# Antibody side-chain replacements against a TetR family regulator

The target was the TetR family transcriptional regulator C-terminal domain-containing protein of Microbacterium lacticum.

Target sequence: MRSKRVVQLYSTLLAASLEAGNDVGRQYFFSDRFARLRARITADFELEQQAGRMRADVPAAHIAALLIAASDGLQIQWLLEPSVGLETTLRTFATLLAPPS

Starting antibody Fv, with heavy (HC) and light (LC) chains each numbered sequentially: VH: EVKLLESGGGLVKPGGSLKLSCTASGIKLRRYYLSWVRQIPEKRLEWVASITNKGKTHYPDSVAGRFTISRDNVRNILYLQMSSLRSEDTALYYCARGNALEYWGQGTLVTVSS VL: DIVMTQAAFSNPVTLGTSASISCRSTKSLQTEYGINLLYWYLQKPGQSPQLLIYQGSKLASGVPNRFSSSGSGTDFTLRISRVEAEDVGVYYCAQNNFKTPTFGGGTKLEIK

Folding the sequences together gives this model.
């Protein structure tokens, strides 16, 4: 789990990259980072779907994008309210990815 | 790298029993969805058993009650126990790994004949 | 049960040209999330089946990109651009949802 300072820095840099009148280079850095992270997680999830450990009726790319969104969003909630169960909530999300019965 | 090898096929009379084995090298089977698929000499492929990574089994009506899929995770072997065999069970039997059946063995021939 | 239907053979093709193989299911294979649970396998002479396409259109590892699959719902087509001699064999479509996978009867690809 990242430290609170690392989470605050990441969130601040991301928000700055989205501001109006922005530096194109800063926007590219974050968009490229998300694209690479999505691609890596998608590839791992496709292997899990092939193995039968993860549900295969949903696009792996959607699951990857949702995981990234949930992680980033939960970190923001945790920064504002540290009692938010970041790890436990992500574990709950993981249980929703099990193959249908 | 990954190899699946079936054995235990042969000639058996109707009503008889056979136990097929599938050994694996290059991978551990315990965390995978595994299947048996048979091929009738007329080209048709037919799924006959599956077992999930959590041990749940499924069978088509054509073999339900007669075939049992199981595995030994310590020895890394998948099994198919076949009983009450009929002539229509004559086929080449493959083991296959994964939800997409991405790895197949070479097959073992089962012939059910009087 | 979902029945998968294929013609027993394709029209013979000349090496280097394109081939198409059709597959039809009796029930839509598209999930509510937009994925088609449609798979393609190739069985070369004397060999066991090998996976070509999974989840409707995704190439299996090691499969060249001259193979592609299109279609949605109940009608699917495998396309092979620039057919090579090693592409000879029987092509099976299948549906697979962890419970009751079913296969088509296979389509033999013939080279002139």
């Amino acid at each position: 789990m990242r430290s609170k300072r690392v989470v605050q820095l990441y969130s601040t840099l991301l928000a700055a990259s989205l501001e109006a009148g922005n530096d194109v280079g800063r926007q590219y850095f974050f968009s490229d980072r998300f694209a690479r992270l999505r691609a890596r997680i998608t590839a791992d999830f496709e292997l899990e779907q092939q193995a039968g450990r993860m549900r295969a009726d949903v696009p792996a790319a959607h699951i990857a994008a949702l995981l990234i969104a949930a992680s980033d969003g939960l970190q923001i909630q945790w920064l504002l309210e540290p009692s938010v169960g970041l790890e436990t909530t992500l574990r709950t999300f993981a249980t929703l990815l099990a193959p249908p019965s | 790298e990954v190899k699946l090898l079936e054995s235990g096929g042969g000639l058996v009379k109707p009503g008889g029993s056979l136990k097929l084995s599938c050994t694996a090298s290059g991978i551990k089977l315990r965390r995978y969805y595994l299947s048996w698929v048979r091929q009738i000499p007329e080209k048709r492929l037919e799924w006959v058993a599956s077992i999930t990574n959590k041990g749940k089994t499924h069978y088509p009506d054509s073999v339900a009650g007669r075939f049992t899929i199981s595995r030994d995770n310590v020895r890394n072997i998948l099994y198919l126990q076949m009983s009450s065999l009929r002539s229509e069970d004559t086929a080449l039997y493959y083991c296959a790994r994964g939800n997409a059946l991405e790895y197949w063995g070479q097959g073992t021939l089962v012939t059910v004949s009087s | 049960d979902i029945v998968m239907t294929q013609a027993a053979f394709s029209n013979p093709v000349t090496l280097g040209t394109s081939a198409s193989i059709s597959c039809r299911s009796t029930k839509s294979l598209q999930t509510e999330y937009g994925i088609n649970l449609l798979y393609w396998y190739l069985q070369k002479p004397g060999q066991s089946p090998q996976l070509l396409i999974y989840q409707g259109s995704k190439l299996a590892s090691g499969v060249p990109n001259r193979f592609s699959s299109s279609g949605s719902g109940t009608d699917f087509t495998l396309r092979i651009s620039r057919v090579e001699a090693e592409d000879v064999g029987v092509y099976y479509c299948a549906q697979n949802n962890f419970k009751t996978p079913t296969f088509g009867g296979g389509t033999k690809l013939e080279i002139k």

All structures and binding effects were predicted from modelled interfaces, not measured.

## HC R31→Y + LC T31→H

Against the starting template, HC R31→Y + LC T31→H lowered predicted affinity. HC R31 had packed on target R53 despite their like charges and made a backbone hydrogen bond there, while LC T31 had bonded to the target's D57 backbone. The candidate could not be placed reliably, leaving the loss unexplained.

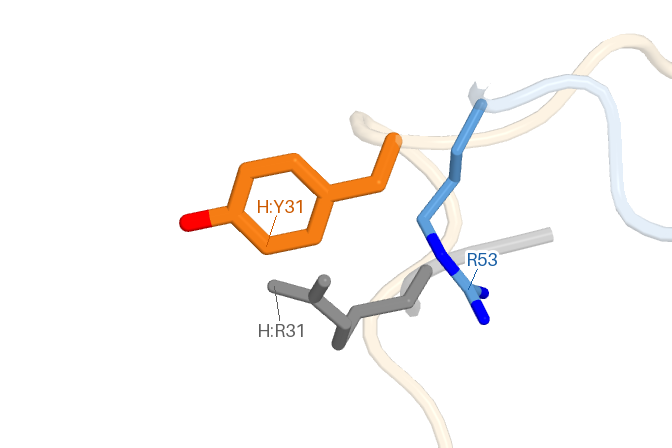
HC R31→Y beside target R53, with the old side chain gray, the new one orange and target residues blue. These views use one predicted model apiece and draw its polar contacts as dashes; the discussion ignores those that don't recur across predictions.

## LC I35→K

The LC I35→K candidate showed improved predicted binding and became the template. In CDR-L1, isoleucine had rested on target D57, V58 and P59. Lysine traded V58 for A56 and hydrogen-bonded to target Q49 and the A56 backbone, bonds that LC Q55 lost. Its long, amine-tipped side chain may have combined packing with polar reach.

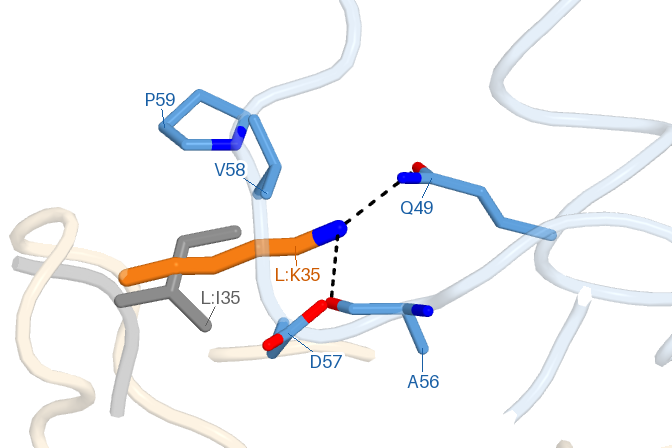
LC I35→K with target Q49, A56, D57, V58 and P59.

## HC Y33→N + HC N99→L

HC Y33→N + HC N99→L was expected to weaken binding greatly. The original residues had made backbone-to-backbone hydrogen bonds with target A51 and Q50, respectively. No dependable binding mode emerged, so neither replacement could be singled out.

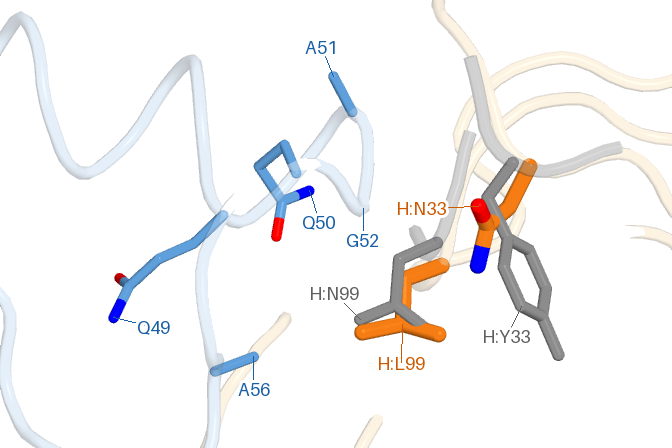
HC Y33→N + HC N99→L near target Q50, A51 and G52.

## HC N53→Y + HC A100→Y

With HC N53→Y + HC A100→Y, predicted binding went up, and both were carried forward. In CDR-H2, HC N53 had only grazed target G52 and R53, whereas tyrosine packed on R53 and P99. In CDR-H3, HC Y100 kept alanine's packing on target Q50 but not its backbone bond.

HC N99 also gained contacts with target Q49, Q50 and G52, while LC K35 lost its Q49 bond. Broader aromatic surfaces plausibly helped, though their separate shares were unknown.

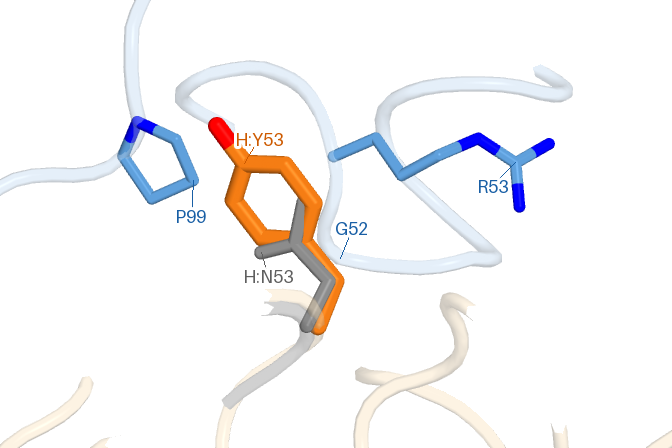
HC N53→Y with target G52, R53 and P99.

## HC N99→Q + LC F98→Y

HC N99→Q + LC F98→Y seemed to help modelled binding and gave the next template. HC Q99 kept the target Q50 contacts but dropped those with Q49 and G52. In CDR-L3, phenylalanine had simply packed on target A56. Tyrosine, with its added hydroxyl, bonded to that residue's backbone and packed on target D57 and P100. HC Y100 also reached target A56, and LC L37 reached D57, suggesting a closer fit around this loop.

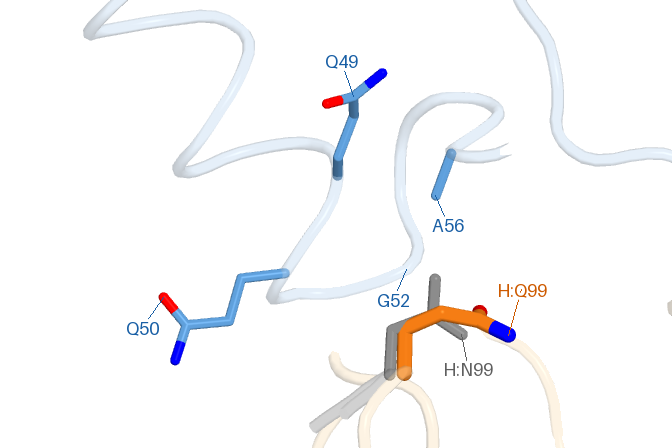
HC N99→Q with target Q49, Q50, G52 and A56.

## HC Y53→W

HC Y53→W was predicted to be about neutral for binding, and the template stood. Tryptophan still packed on target R53 but missed P99. Either ring could apparently cover the arginine, with little depending on the proline.

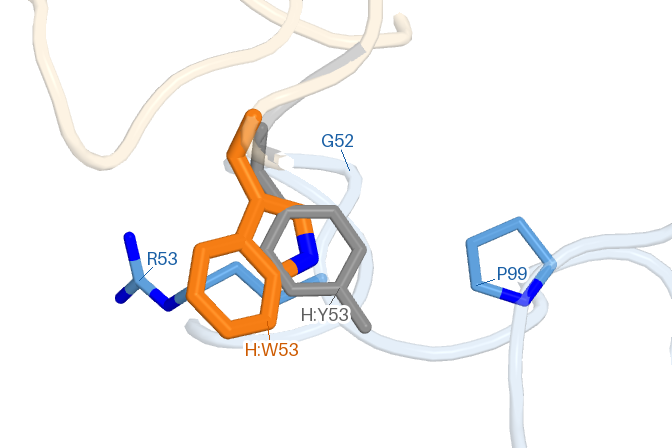
HC Y53→W with target G52, R53 and P99.

## LC Y98→T

Relative to the template, LC Y98→T lowered predicted affinity. Threonine lost the bond to target A56 and the packing on D57, and only brushed P100. The supporting contacts from HC Y100 to target A56 and LC L37 to target D57 vanished too. A hydroxyl on so short a side chain probably could not span the gap.

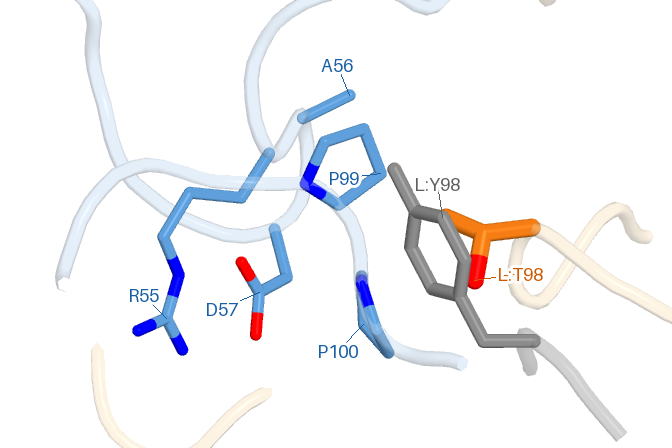
LC Y98→T with target A56, D57 and P100.

## HC Y33→W

The HC Y33→W candidate showed sharply reduced predicted binding. This CDR-H1 position kept its backbone bond to target A51 and added packing on G52, but HC Y100 left target A56 and LC L37 left D57. The larger ring may have shifted the fit, although these contacts hardly explained so large a drop.

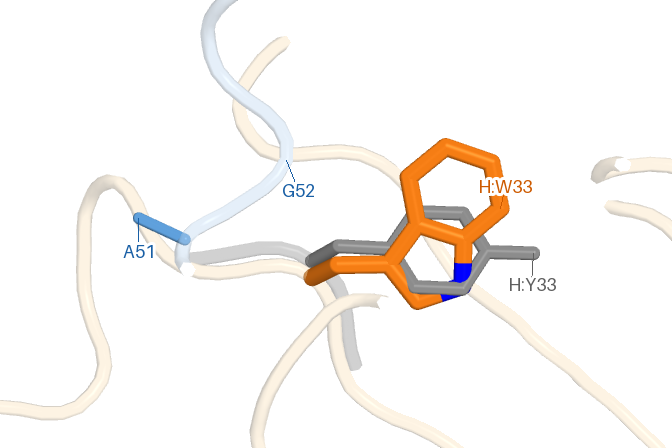
HC Y33→W with target A51 and G52.

## HC E102→K

HC E102→K was expected to leave binding much as it was, and was not kept. In the template, this CDR-H3 glutamate hydrogen-bonded to and packed on target Q50, which lysine scarcely reached. Tolerance of a reversed charge suggested that this contact with an uncharged partner mattered little.

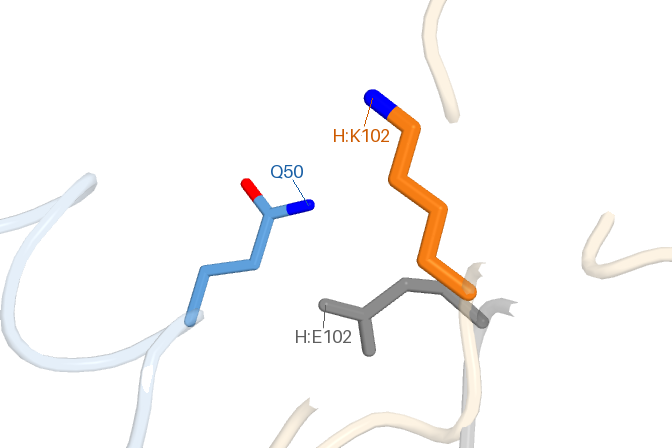
HC E102→K with target Q50.

## HC Y53→S + HC Q99→L

With HC Y53→S + HC Q99→L, predicted binding went down. Serine gave up the ring's packing on target R53 and P99. Leucine retained the backbone bond to target Q50 but no longer packed there, and contacts around target A56 and D57 thinned overall. Lost packing at either position could have been responsible.

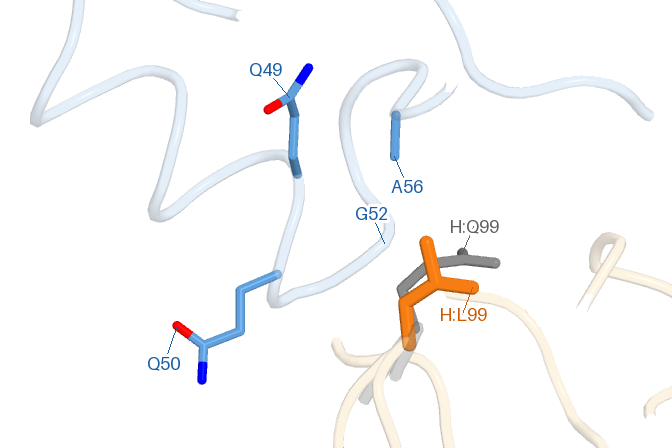
HC Q99→L with target Q49, Q50, G52 and A56.

## HC Y33→F + HC Y100→P

HC Y33→F + HC Y100→P seemed to hurt modelled binding badly. Phenylalanine preserved the backbone bond to target A51. Proline, however, lost tyrosine's packing on target A56 and nearly all of it on Q50, from which HC E102 also withdrew. Proline restricts the backbone and may have distorted CDR-H3, but it was not tested alone.

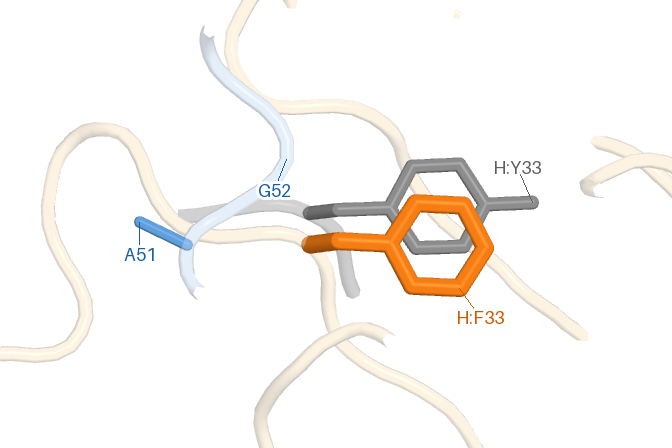
HC Y33→F with target A51 and G52.

## HC Y33→L + LC K35→V

HC Y33→L + LC K35→V was predicted to stabilize binding and became the template. Leucine kept the backbone bond to target A51, which evidently needed no ring. Valine surrendered lysine's bond to target A56 but packed along D57, V58 and P59. LC Y33 gained target D57, while HC Y53 lost P99.

The contacts did not settle which replacement helped. Since lysine had earlier beaten the valine-like isoleucine, the gain may have come from HC L33 or depended on the changed surroundings.

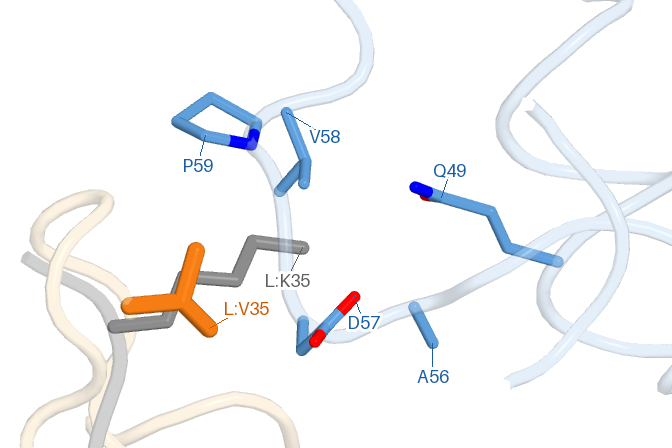
LC K35→V with target A56, D57, V58 and P59.

## HC L33→Q + LC Y98→W

With the new template as baseline, HC L33→Q + LC Y98→W lowered predicted affinity. Glutamine held the same backbone bond to target A51. Tryptophan packed on target A56, D57 and P100 but lacked tyrosine's hydrogen bond, and LC L37 lost D57. Extra CDR-H3 packing on target Q49 and G52 did not compensate. Either the missing bond or the more polar HC Q33 might have been costly.

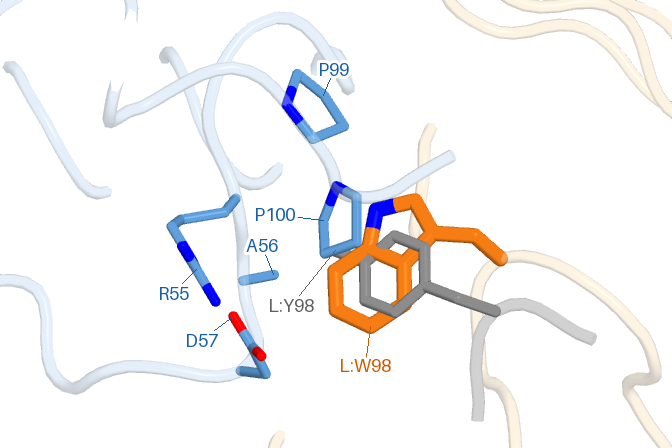
LC Y98→W with target A56, D57, P99 and P100.

## LC Q55→N

The LC Q55→N candidate showed essentially unchanged predicted binding and was set aside. This CDR-L2 glutamine had by then regained its bond to the target's A56 backbone. Asparagine, one methylene shorter, made only faint contact, so the bond appeared dispensable.

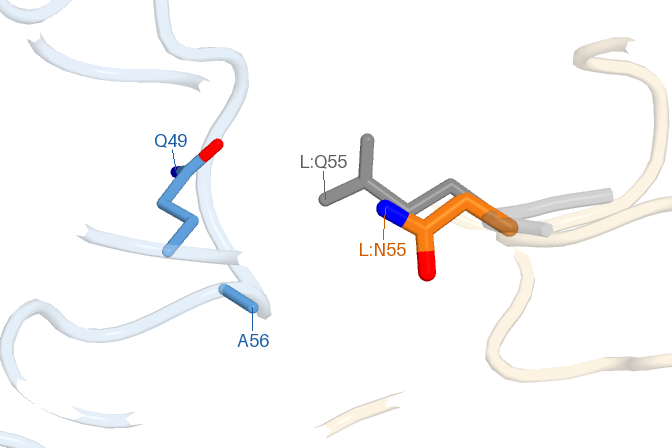
LC Q55→N with target Q49 and A56.

## HC Y32→W + LC K58→R

HC Y32→W + LC K58→R was expected to leave binding roughly level, so the template remained. In CDR-H1, tryptophan extended tyrosine's packing on target A51 to L47 and Q50. In CDR-L2, arginine preserved lysine's salt bridge with target E46. The added contact brought no evident benefit.

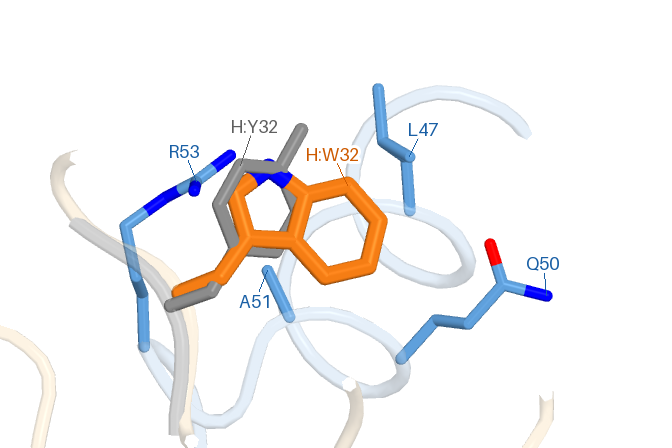
HC Y32→W with target L47, Q50, A51 and R53.

## LC T31→K + LC Y98→W

With LC T31→K + LC Y98→W, predicted binding fell. Lysine still packed on target D57 but lost threonine's backbone bond and formed no salt bridge. Tryptophan lost the target A56 bond and packed only on P100, while LC Y33 left target D57. Both replacements plausibly loosened the hold on this loop.

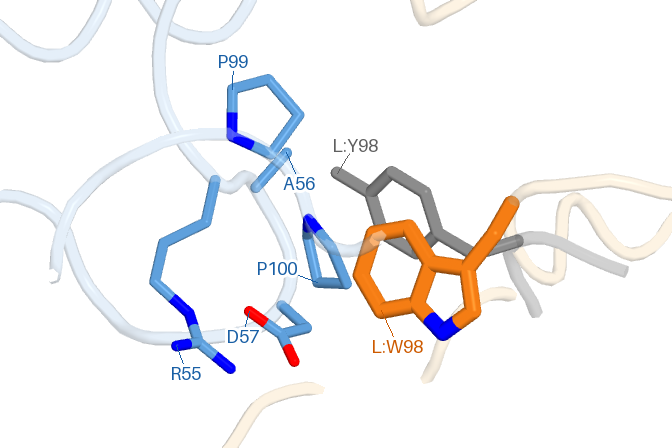
LC Y98→W with target R55, A56, D57 and P100.

## The best design and what the target wants

The best design carried HC Y33→L + HC N53→Y + HC N99→Q + HC A100→Y + LC I35→V + LC F98→Y. It was predicted to bind far better than the start, with a confidently modelled interface.

Final sequence: VH: EVKLLESGGGLVKPGGSLKLSCTASGIKLRRYLLSWVRQIPEKRLEWVASITYKGKTHYPDSVAGRFTISRDNVRNILYLQMSSLRSEDTALYYCARGQYLEYWGQGTLVTVSS VL: DIVMTQAAFSNPVTLGTSASISCRSTKSLQTEYGVNLLYWYLQKPGQSPQLLIYQGSKLASGVPNRFSSSGSGTDFTLRISRVEAEDVGVYYCAQNNYKTPTFGGGTKLEIK

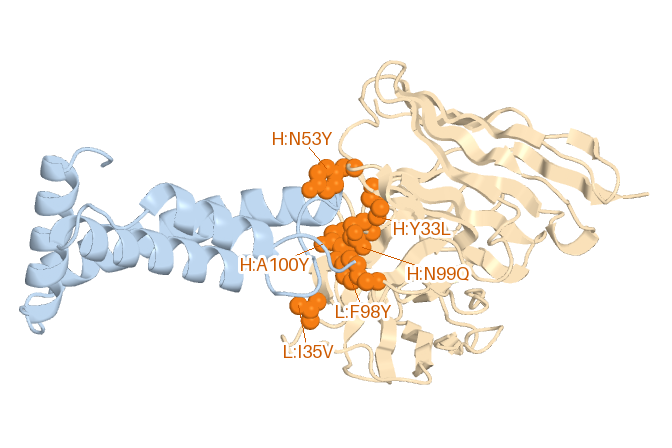
The final complex, with the target pale blue, the binder pale orange and side chains differing from the start as orange spheres.

The predictions favored gripping the target's helix end at Q50 and A51 and the following loop through P59. On the heavy chain, HC 33 and HC 99 supplied backbone bonds, with leucine and glutamine in the best combination. Aromatic rings appeared to suit HC 53, against target R53, and HC 100, against target Q50 and A56.

On the light chain, the predictions favored tyrosine at LC 98 and threonine at LC 31, bonding to the backbones of target A56 and D57. LC 35 could use lysine's polar reach or, alongside HC L33, valine's compact packing. LC 58 kept a positive charge facing target E46 throughout, while HC 102 and LC 55 tolerated losing their hydrogen bonds.

The clearest replacements to avoid were tryptophan at HC 33 and threonine at LC 98. Proline at HC 100, leucine at HC 99 and tryptophan at LC 98 were also suspect, though seen only in pairs.